# Nanobody variants against a DUF1398 domain-containing protein

Target, a DUF1398 domain-containing protein from Alphaproteobacteria: MTTAFRAIAEDCTKGSDEERLTFPDVLGKLAAVGVERYHADLQRAEKTYYLADGTSEIVTTQPIAEPAATAFDAAGIEAAVRASQSGTIKYKEFCVRILKAGCVAYIVSLAGRRAVYYGRTGETHVELFPQ

Starting nanobody: QLQLVESGGGLVQAGGSMRLSCAASGTIFFYWMGWHRQAPGKQRELVAKIGQRRSNYDDSVKGRFTISRDNTKNTVYLQMNSLKVEDTAVYYCAAGWSSDFRFAYWGQGTQVTVSS

The site comprised target residues 20–31, residues 84–87, Leu110, Arg113 and the tail ending at Gln131. Binder Phe30 and Tyr31 (CDR1) lay against the helix bearing target Pro24, CDR2 faced the tail, and binder Trp97 (CDR3) reached between that helix and target Gln85. Numbering is sequential along each chain and follows no antibody scheme. All structures and binding effects came from computation, not experiment.

## Step 1: F30Y + Y31S + G51S

Binder Phe30 rested on target Pro24, Leu27, Gly28, Ala31 and Phe129, Tyr31 hydrogen-bonded to target Thr22 and Asp25, and Gly51 (CDR2) grazed target Gln131. The variant underperformed the start in silico. It could not be placed reliably; serine was probably too short for the tyrosine's hydrogen bonds.

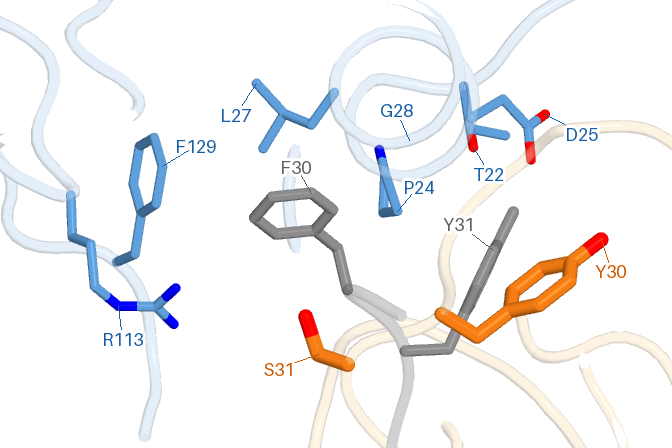
F30Y and Y31S on the earlier pose (old side chains gray, new orange), with target Pro24, Asp25 and Phe129 in blue. Here and below, any dashes link polar atoms that lie close in one sampled model; only those that persist from model to model count as bonds in the text.

## Step 2: R54H + W97I

Binder Arg54 (CDR2) brushed target Gln131, while Trp97 contacted target Phe23, Pro24, Leu27, Gln85, Phe129 and Pro130. Predicted affinity decreased. No dependable complex emerged, perhaps because isoleucine cannot span the surface an indole covers.

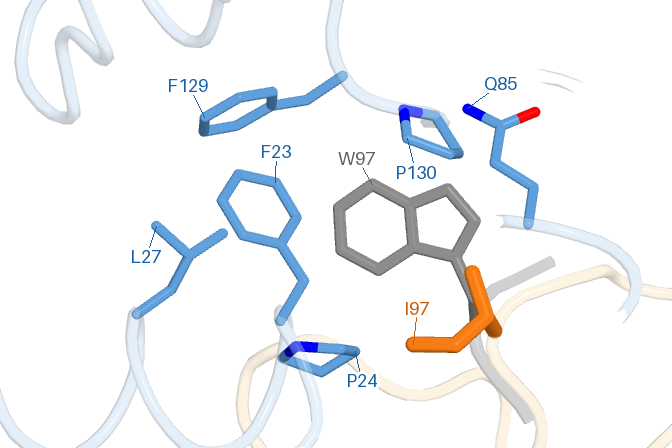
W97I on the earlier pose, with target Phe23, Pro24 and Gln85.

## Step 3: Y31S + Q52D

Binder Tyr31 bonded to target Thr22 and Asp25, and Gln52 (CDR2) lightly touched target Arg113 and Gln131. The pair gave a predicted loss. The binding mode was uncertain, with removal of the tyrosine again a plausible cause.

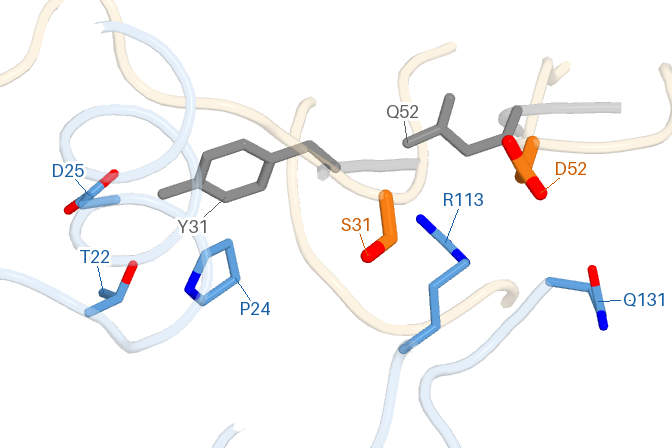
Y31S and Q52D on the earlier pose, with target Thr22, Asp25 and Arg113.

## Step 4: R53S + W97L + F103L

Binder Arg53 (CDR2) hydrogen-bonded to target Gln131, Trp97 bridged the site, and Phe103 (CDR3) had no consistent contact. This variant was expected to be a weaker binder than the start. Its placement was unresolved; as in step 2, an aliphatic residue may have replaced tryptophan poorly.

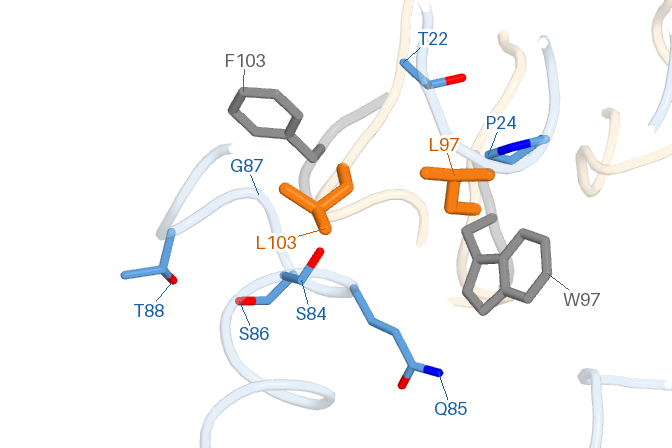
W97L and F103L on the earlier pose, with target Pro24, Gln85 and Ser86.

## Step 5: F30H + Y31A

Binder Phe30 and Tyr31 both leaned on target Pro24 and its neighbors. Replacing them lowered predicted affinity. No trustworthy geometry resulted, but a polar imidazole and a methyl group would presumably bury less of the helix.

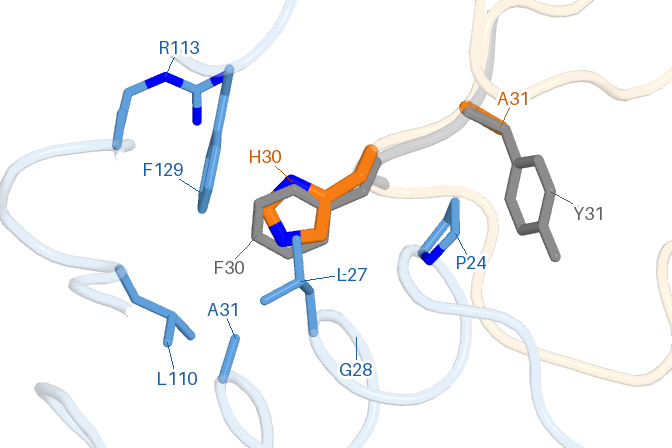
F30H and Y31A on the earlier pose, with target Pro24, Leu27 and Phe129.

## Step 6: T27V + F30Y + G51E

Binder Thr27 (CDR1) touched target Gly28, Phe30 covered the nonpolar patch around target Leu27, and Gly51 skimmed target Gln131. The result was a predicted loss, so the start remained the best design so far. Contacts could not be assigned, though the patch may disfavor tyrosine's hydroxyl.

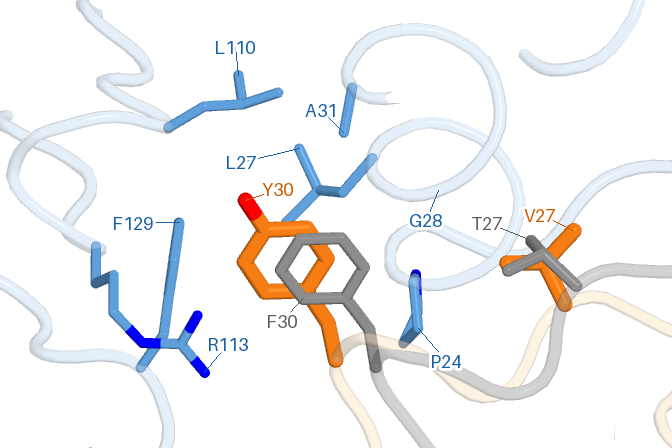
F30Y and T27V with target Leu27, Gly28 and Phe129.

## Step 7: F29L + R102T

Binder Phe29 (CDR1) and Arg102 (CDR3) made only glancing contact with target Arg113 and Ser86, respectively. Predicted affinity increased, and both swaps were carried forward. Thr102 settled against target Ser86, and Leu29 grazed target Ala31. Binder Trp97 gained target Ser84 while leaving Leu27, Phe129 and Pro130. Compact threonine may have fitted this edge better than arginine, although neither swap was tested alone.

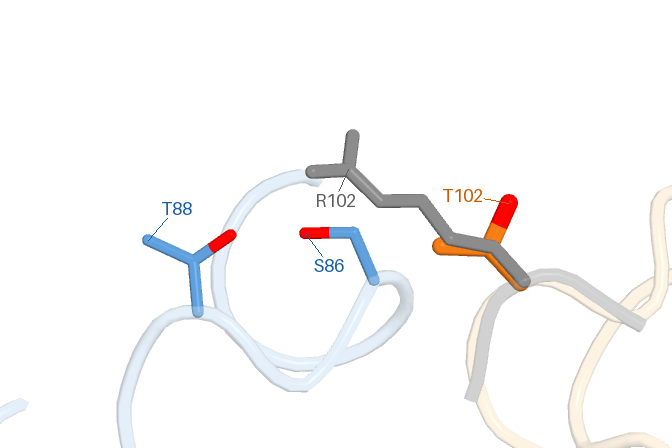
R102T with target Ser86 and Thr88.

## Step 8: Y31W + W32V + Q52Y

Binder Tyr31 bonded to target Thr22 and Asp25, Trp32 (CDR1) lay against target Gln131, and Gln52 now hydrogen-bonded to target Arg113. The variant outperformed the step 7 design in silico and replaced it.

Trp31 contacted target Thr22 and Pro24 without the hydrogen bonds, Val32 met target Pro130, and Tyr52 lay against target Arg113 and Gln131. Binder Tyr52 and Arg54 formed backbone hydrogen bonds with target Gln131, as did Trp97 with target Gln85. Closer backbone pairing may have outweighed the lost bonds.

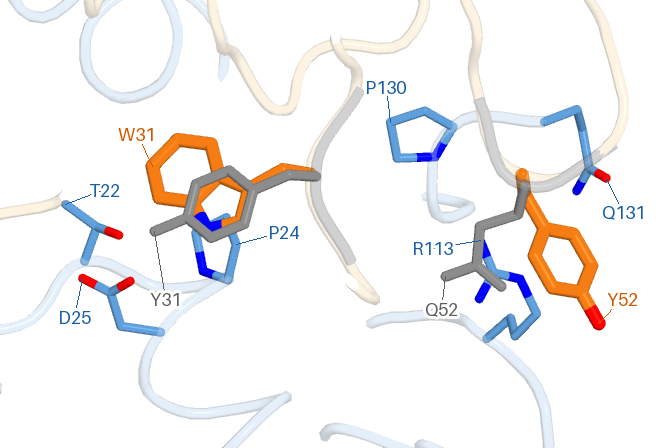
Y31W and Q52Y with target Pro24, Arg113 and Gln131.

## Step 9: G51R + R54S + S98D

Binder Gly51 bordered target Gln131, Arg54 paired with that residue's backbone, and Ser98 (CDR3) touched target Gln85. A large predicted loss followed. Arg51 reached target Gln131 and Asp98 moved to target Pro130, but binder positions 52 and 54 lost their backbone bonds. Added bulk at position 51 possibly disturbed the pairing.

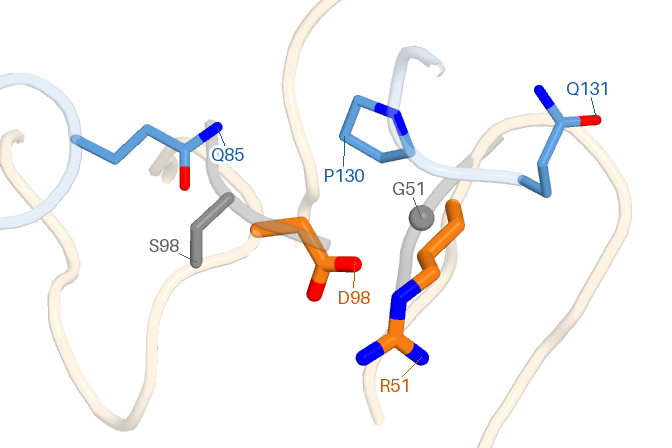
S98D and G51R with target Gln85, Pro130 and Gln131.

## Step 10: F30H + G51Y + A104L

Binder Phe30 occupied its patch, now including target Leu110; Gly51 and Ala104 (CDR3) only skirted target Gln131 and residues 85–87, respectively. Predicted affinity fell sharply. No reliable pose was found; polarity at position 30 or crowding from the larger residues could have contributed.

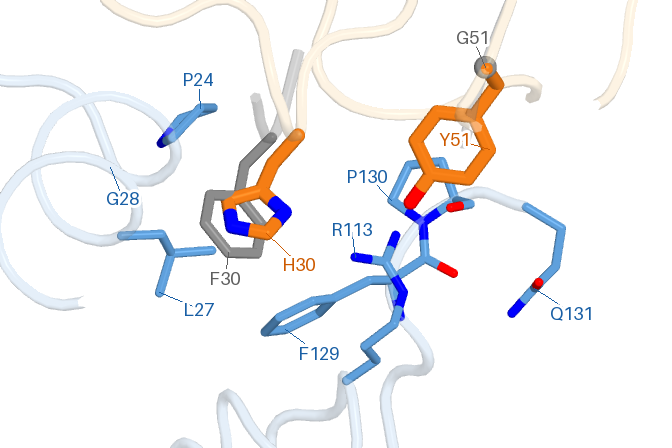
F30H and G51Y on the earlier pose, with target Leu27, Phe129 and Gln131.

## Step 11: F30L + S98P + F101P

Binder Phe30 covered the same patch, Ser98 met target Gln85, and Phe101 (CDR3) lacked a steady partner. The variant was expected to be a much weaker binder than the step 8 design. Its position was uncertain; two prolines may have distorted CDR3, and leucine offered less surface than phenylalanine.

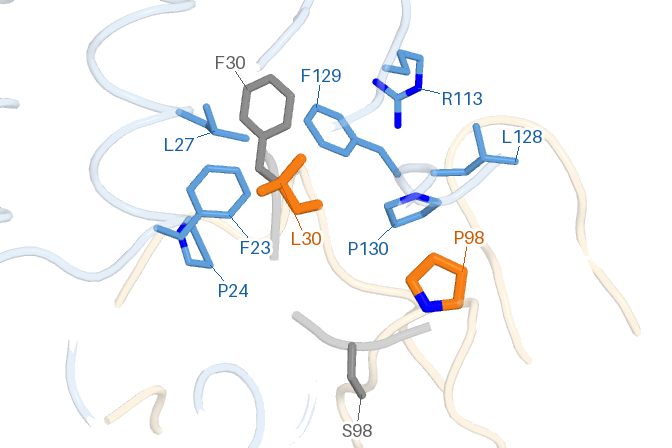
F30L and S98P with target Pro24, Leu27 and Phe129.

## Step 12: W31Y + Y52R + R53T

Binder Trp31 rested on target Thr22 and Pro24, Tyr52 lay against target Arg113, and both Tyr52 and Arg53 paired with the backbone of target Gln131. A predicted gain made this the best design so far.

Tyr31 recovered its hydrogen bonds to target Thr22 and Asp25. Arg52 and Thr53 kept the backbone pairing, and Arg52 added a hydrogen bond to target Gln131. These bonds apparently offset any repulsion between binder Arg52 and the nearby target Arg113.

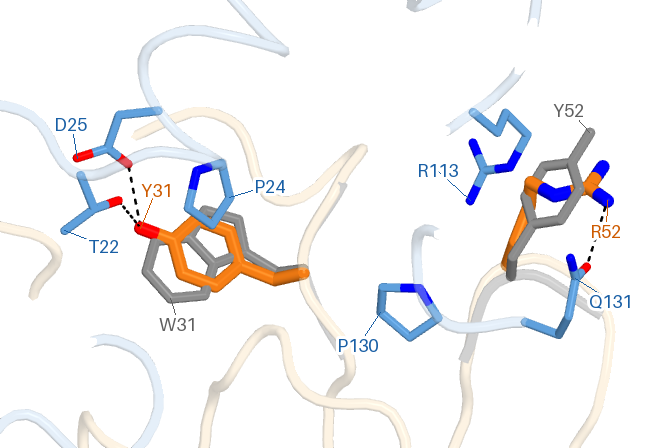
Y52R and W31Y with target Thr22, Asp25, Arg113 and Gln131.

## Step 13: F30W + Y31I + W97K

Binder Phe30, Tyr31 and Trp97 all contacted target Pro24, with Trp97 also reaching target Thr22 and Gln85. The variant underperformed heavily in silico. It had no credible placement, probably because three central aromatic residues changed together, one becoming charged.

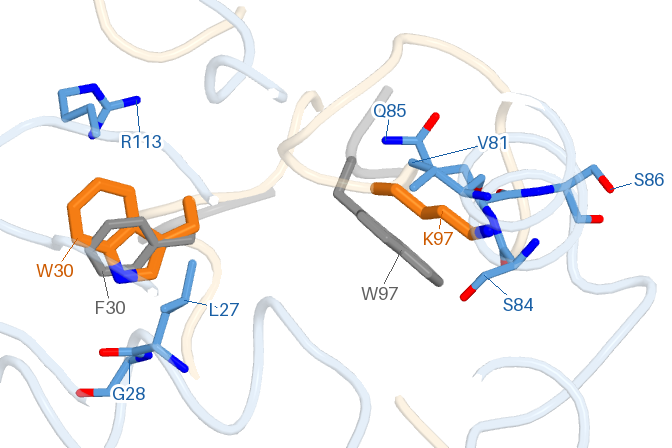
F30W and W97K on the earlier pose, with target Leu27, Gly28 and Gln85.

## Step 14: Y31F + T53N

Binder Tyr31 hydrogen-bonded to target Thr22 and Asp25, and Thr53 to the backbone of target Gln131. Predicted affinity decreased steeply. Phe31 retained only target Pro24, whereas Asn53 preserved the backbone bond. This pointed to the missing hydroxyl, although binder Arg52 also lost its extra bond to target Gln131.

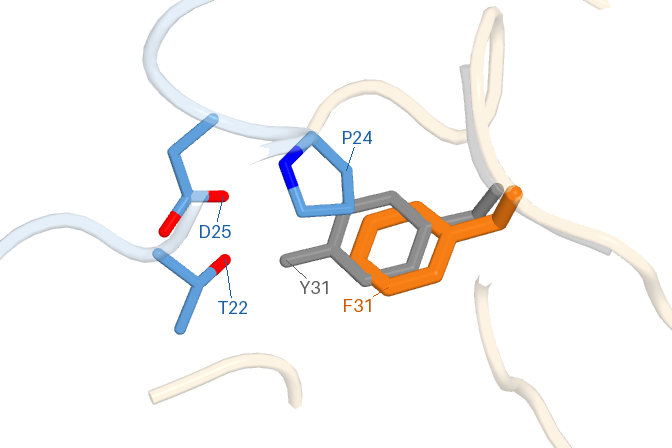
Y31F with target Thr22, Pro24 and Asp25.

## Step 15: Y31F + T53R + S98G

Binder Tyr31 and Thr53 began with the same bonds, and Ser98 lay against target Gln85. The predicted loss was large. Phe31 again kept only target Pro24, Arg53 maintained the backbone bond, Gly98 made little contact, and Arg52 again lost its extra bond. The repetition supported a role for the hydroxyl without isolating it.

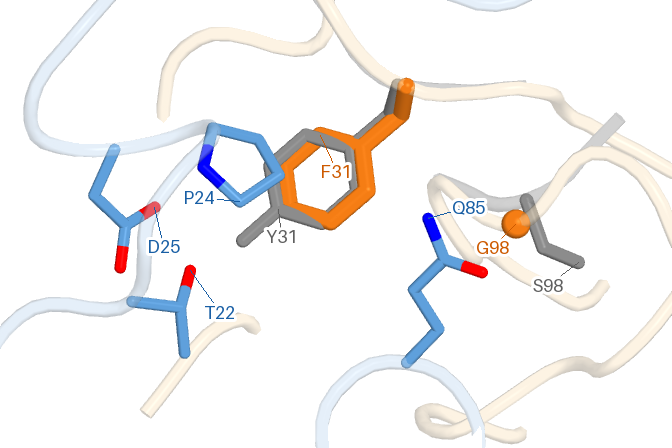
Y31F and S98G with target Thr22, Asp25 and Gln85.

## Step 16: L29W + Y31L + R52D

Binder Leu29 grazed target Ala31, Tyr31 engaged target Thr22 and Asp25, and Arg52 bonded to target Gln131 beside target Arg113. The variant was expected to be a far weaker binder. Asp52 formed a salt bridge with target Arg113, and Trp29 contacted target Ala31, Leu110 and Arg113. However, Leu31 touched only target Pro24, and binder Trp97 and Tyr105 left target Thr22. Those losses probably outweighed the favorable charge pairing.

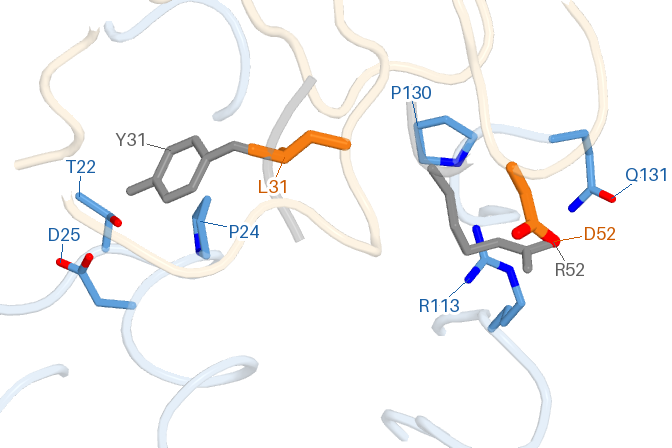
R52D and Y31L with target Thr22, Asp25, Arg113 and Gln131.

## Step 17: F30R + G51E + T53I

Binder Phe30 sat on the nonpolar patch, Gly51 lay near target Gln131, and Thr53 paired with that residue's backbone. In silico, the variant greatly underperformed the step 12 design. No convincing complex was obtained; a charged arginine likely suited the patch poorly.

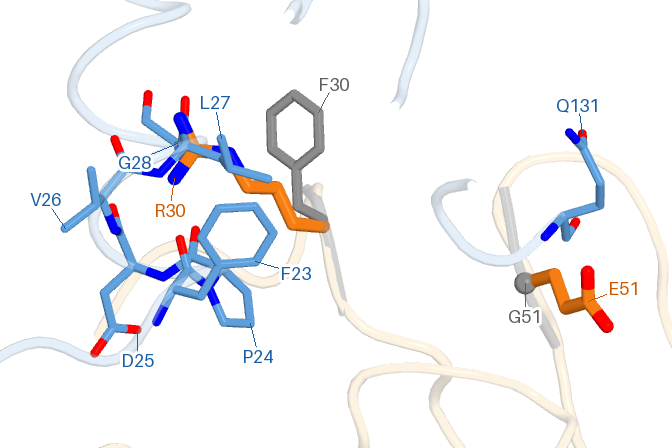
F30R and G51E on the earlier pose, with target Pro24, Leu27 and Gln131.

## The resulting design

The overall best came from step 12: QLQLVESGGGLVQAGGSMRLSCAASGTILFYVMGWHRQAPGKQRELVAKIGRTRSNYDDSVKGRFTISRDNTKNTVYLQMNSLKVEDTAVYYCAAGWSSDFTFAYWGQGTQVTVSS

It carried F29L + W32V + Q52R + R53T + R102T, had a confidently modelled interface, and was expected to be a much stronger binder than the start.

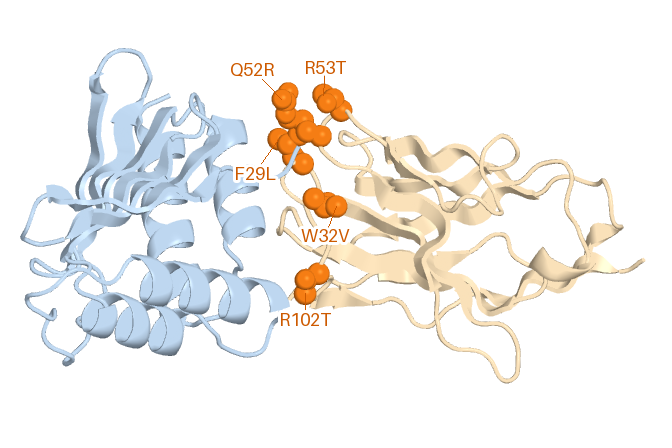
The whole final complex, with the target pale blue, the binder pale orange and side chains differing from the start as orange spheres.

## What the target favors

The predictions favored three aromatic binder residues around target Pro24: phenylalanine at 30 for the nonpolar patch, tyrosine at 31 for hydrogen bonds to target Thr22 and Asp25, and tryptophan at 97 reaching target Gln85. They also favored backbone pairing of binder positions 52 and 53 with target Gln131, which several side chains supported. Compact binder Val32 and Thr102, against target Pro130 and Ser86, accompanied predicted gains.

Every variant replacing binder Phe30, Gly51 or Trp97 underperformed in silico, as did those with serine, alanine, aliphatic residues or phenylalanine at 31. Because swaps always came in groups, individual contributions remain inferences. On balance, the predictions favored keeping position 51 small, avoiding polar groups at 30, and preserving the Tyr31 hydrogen bonds over gaining a salt bridge to target Arg113.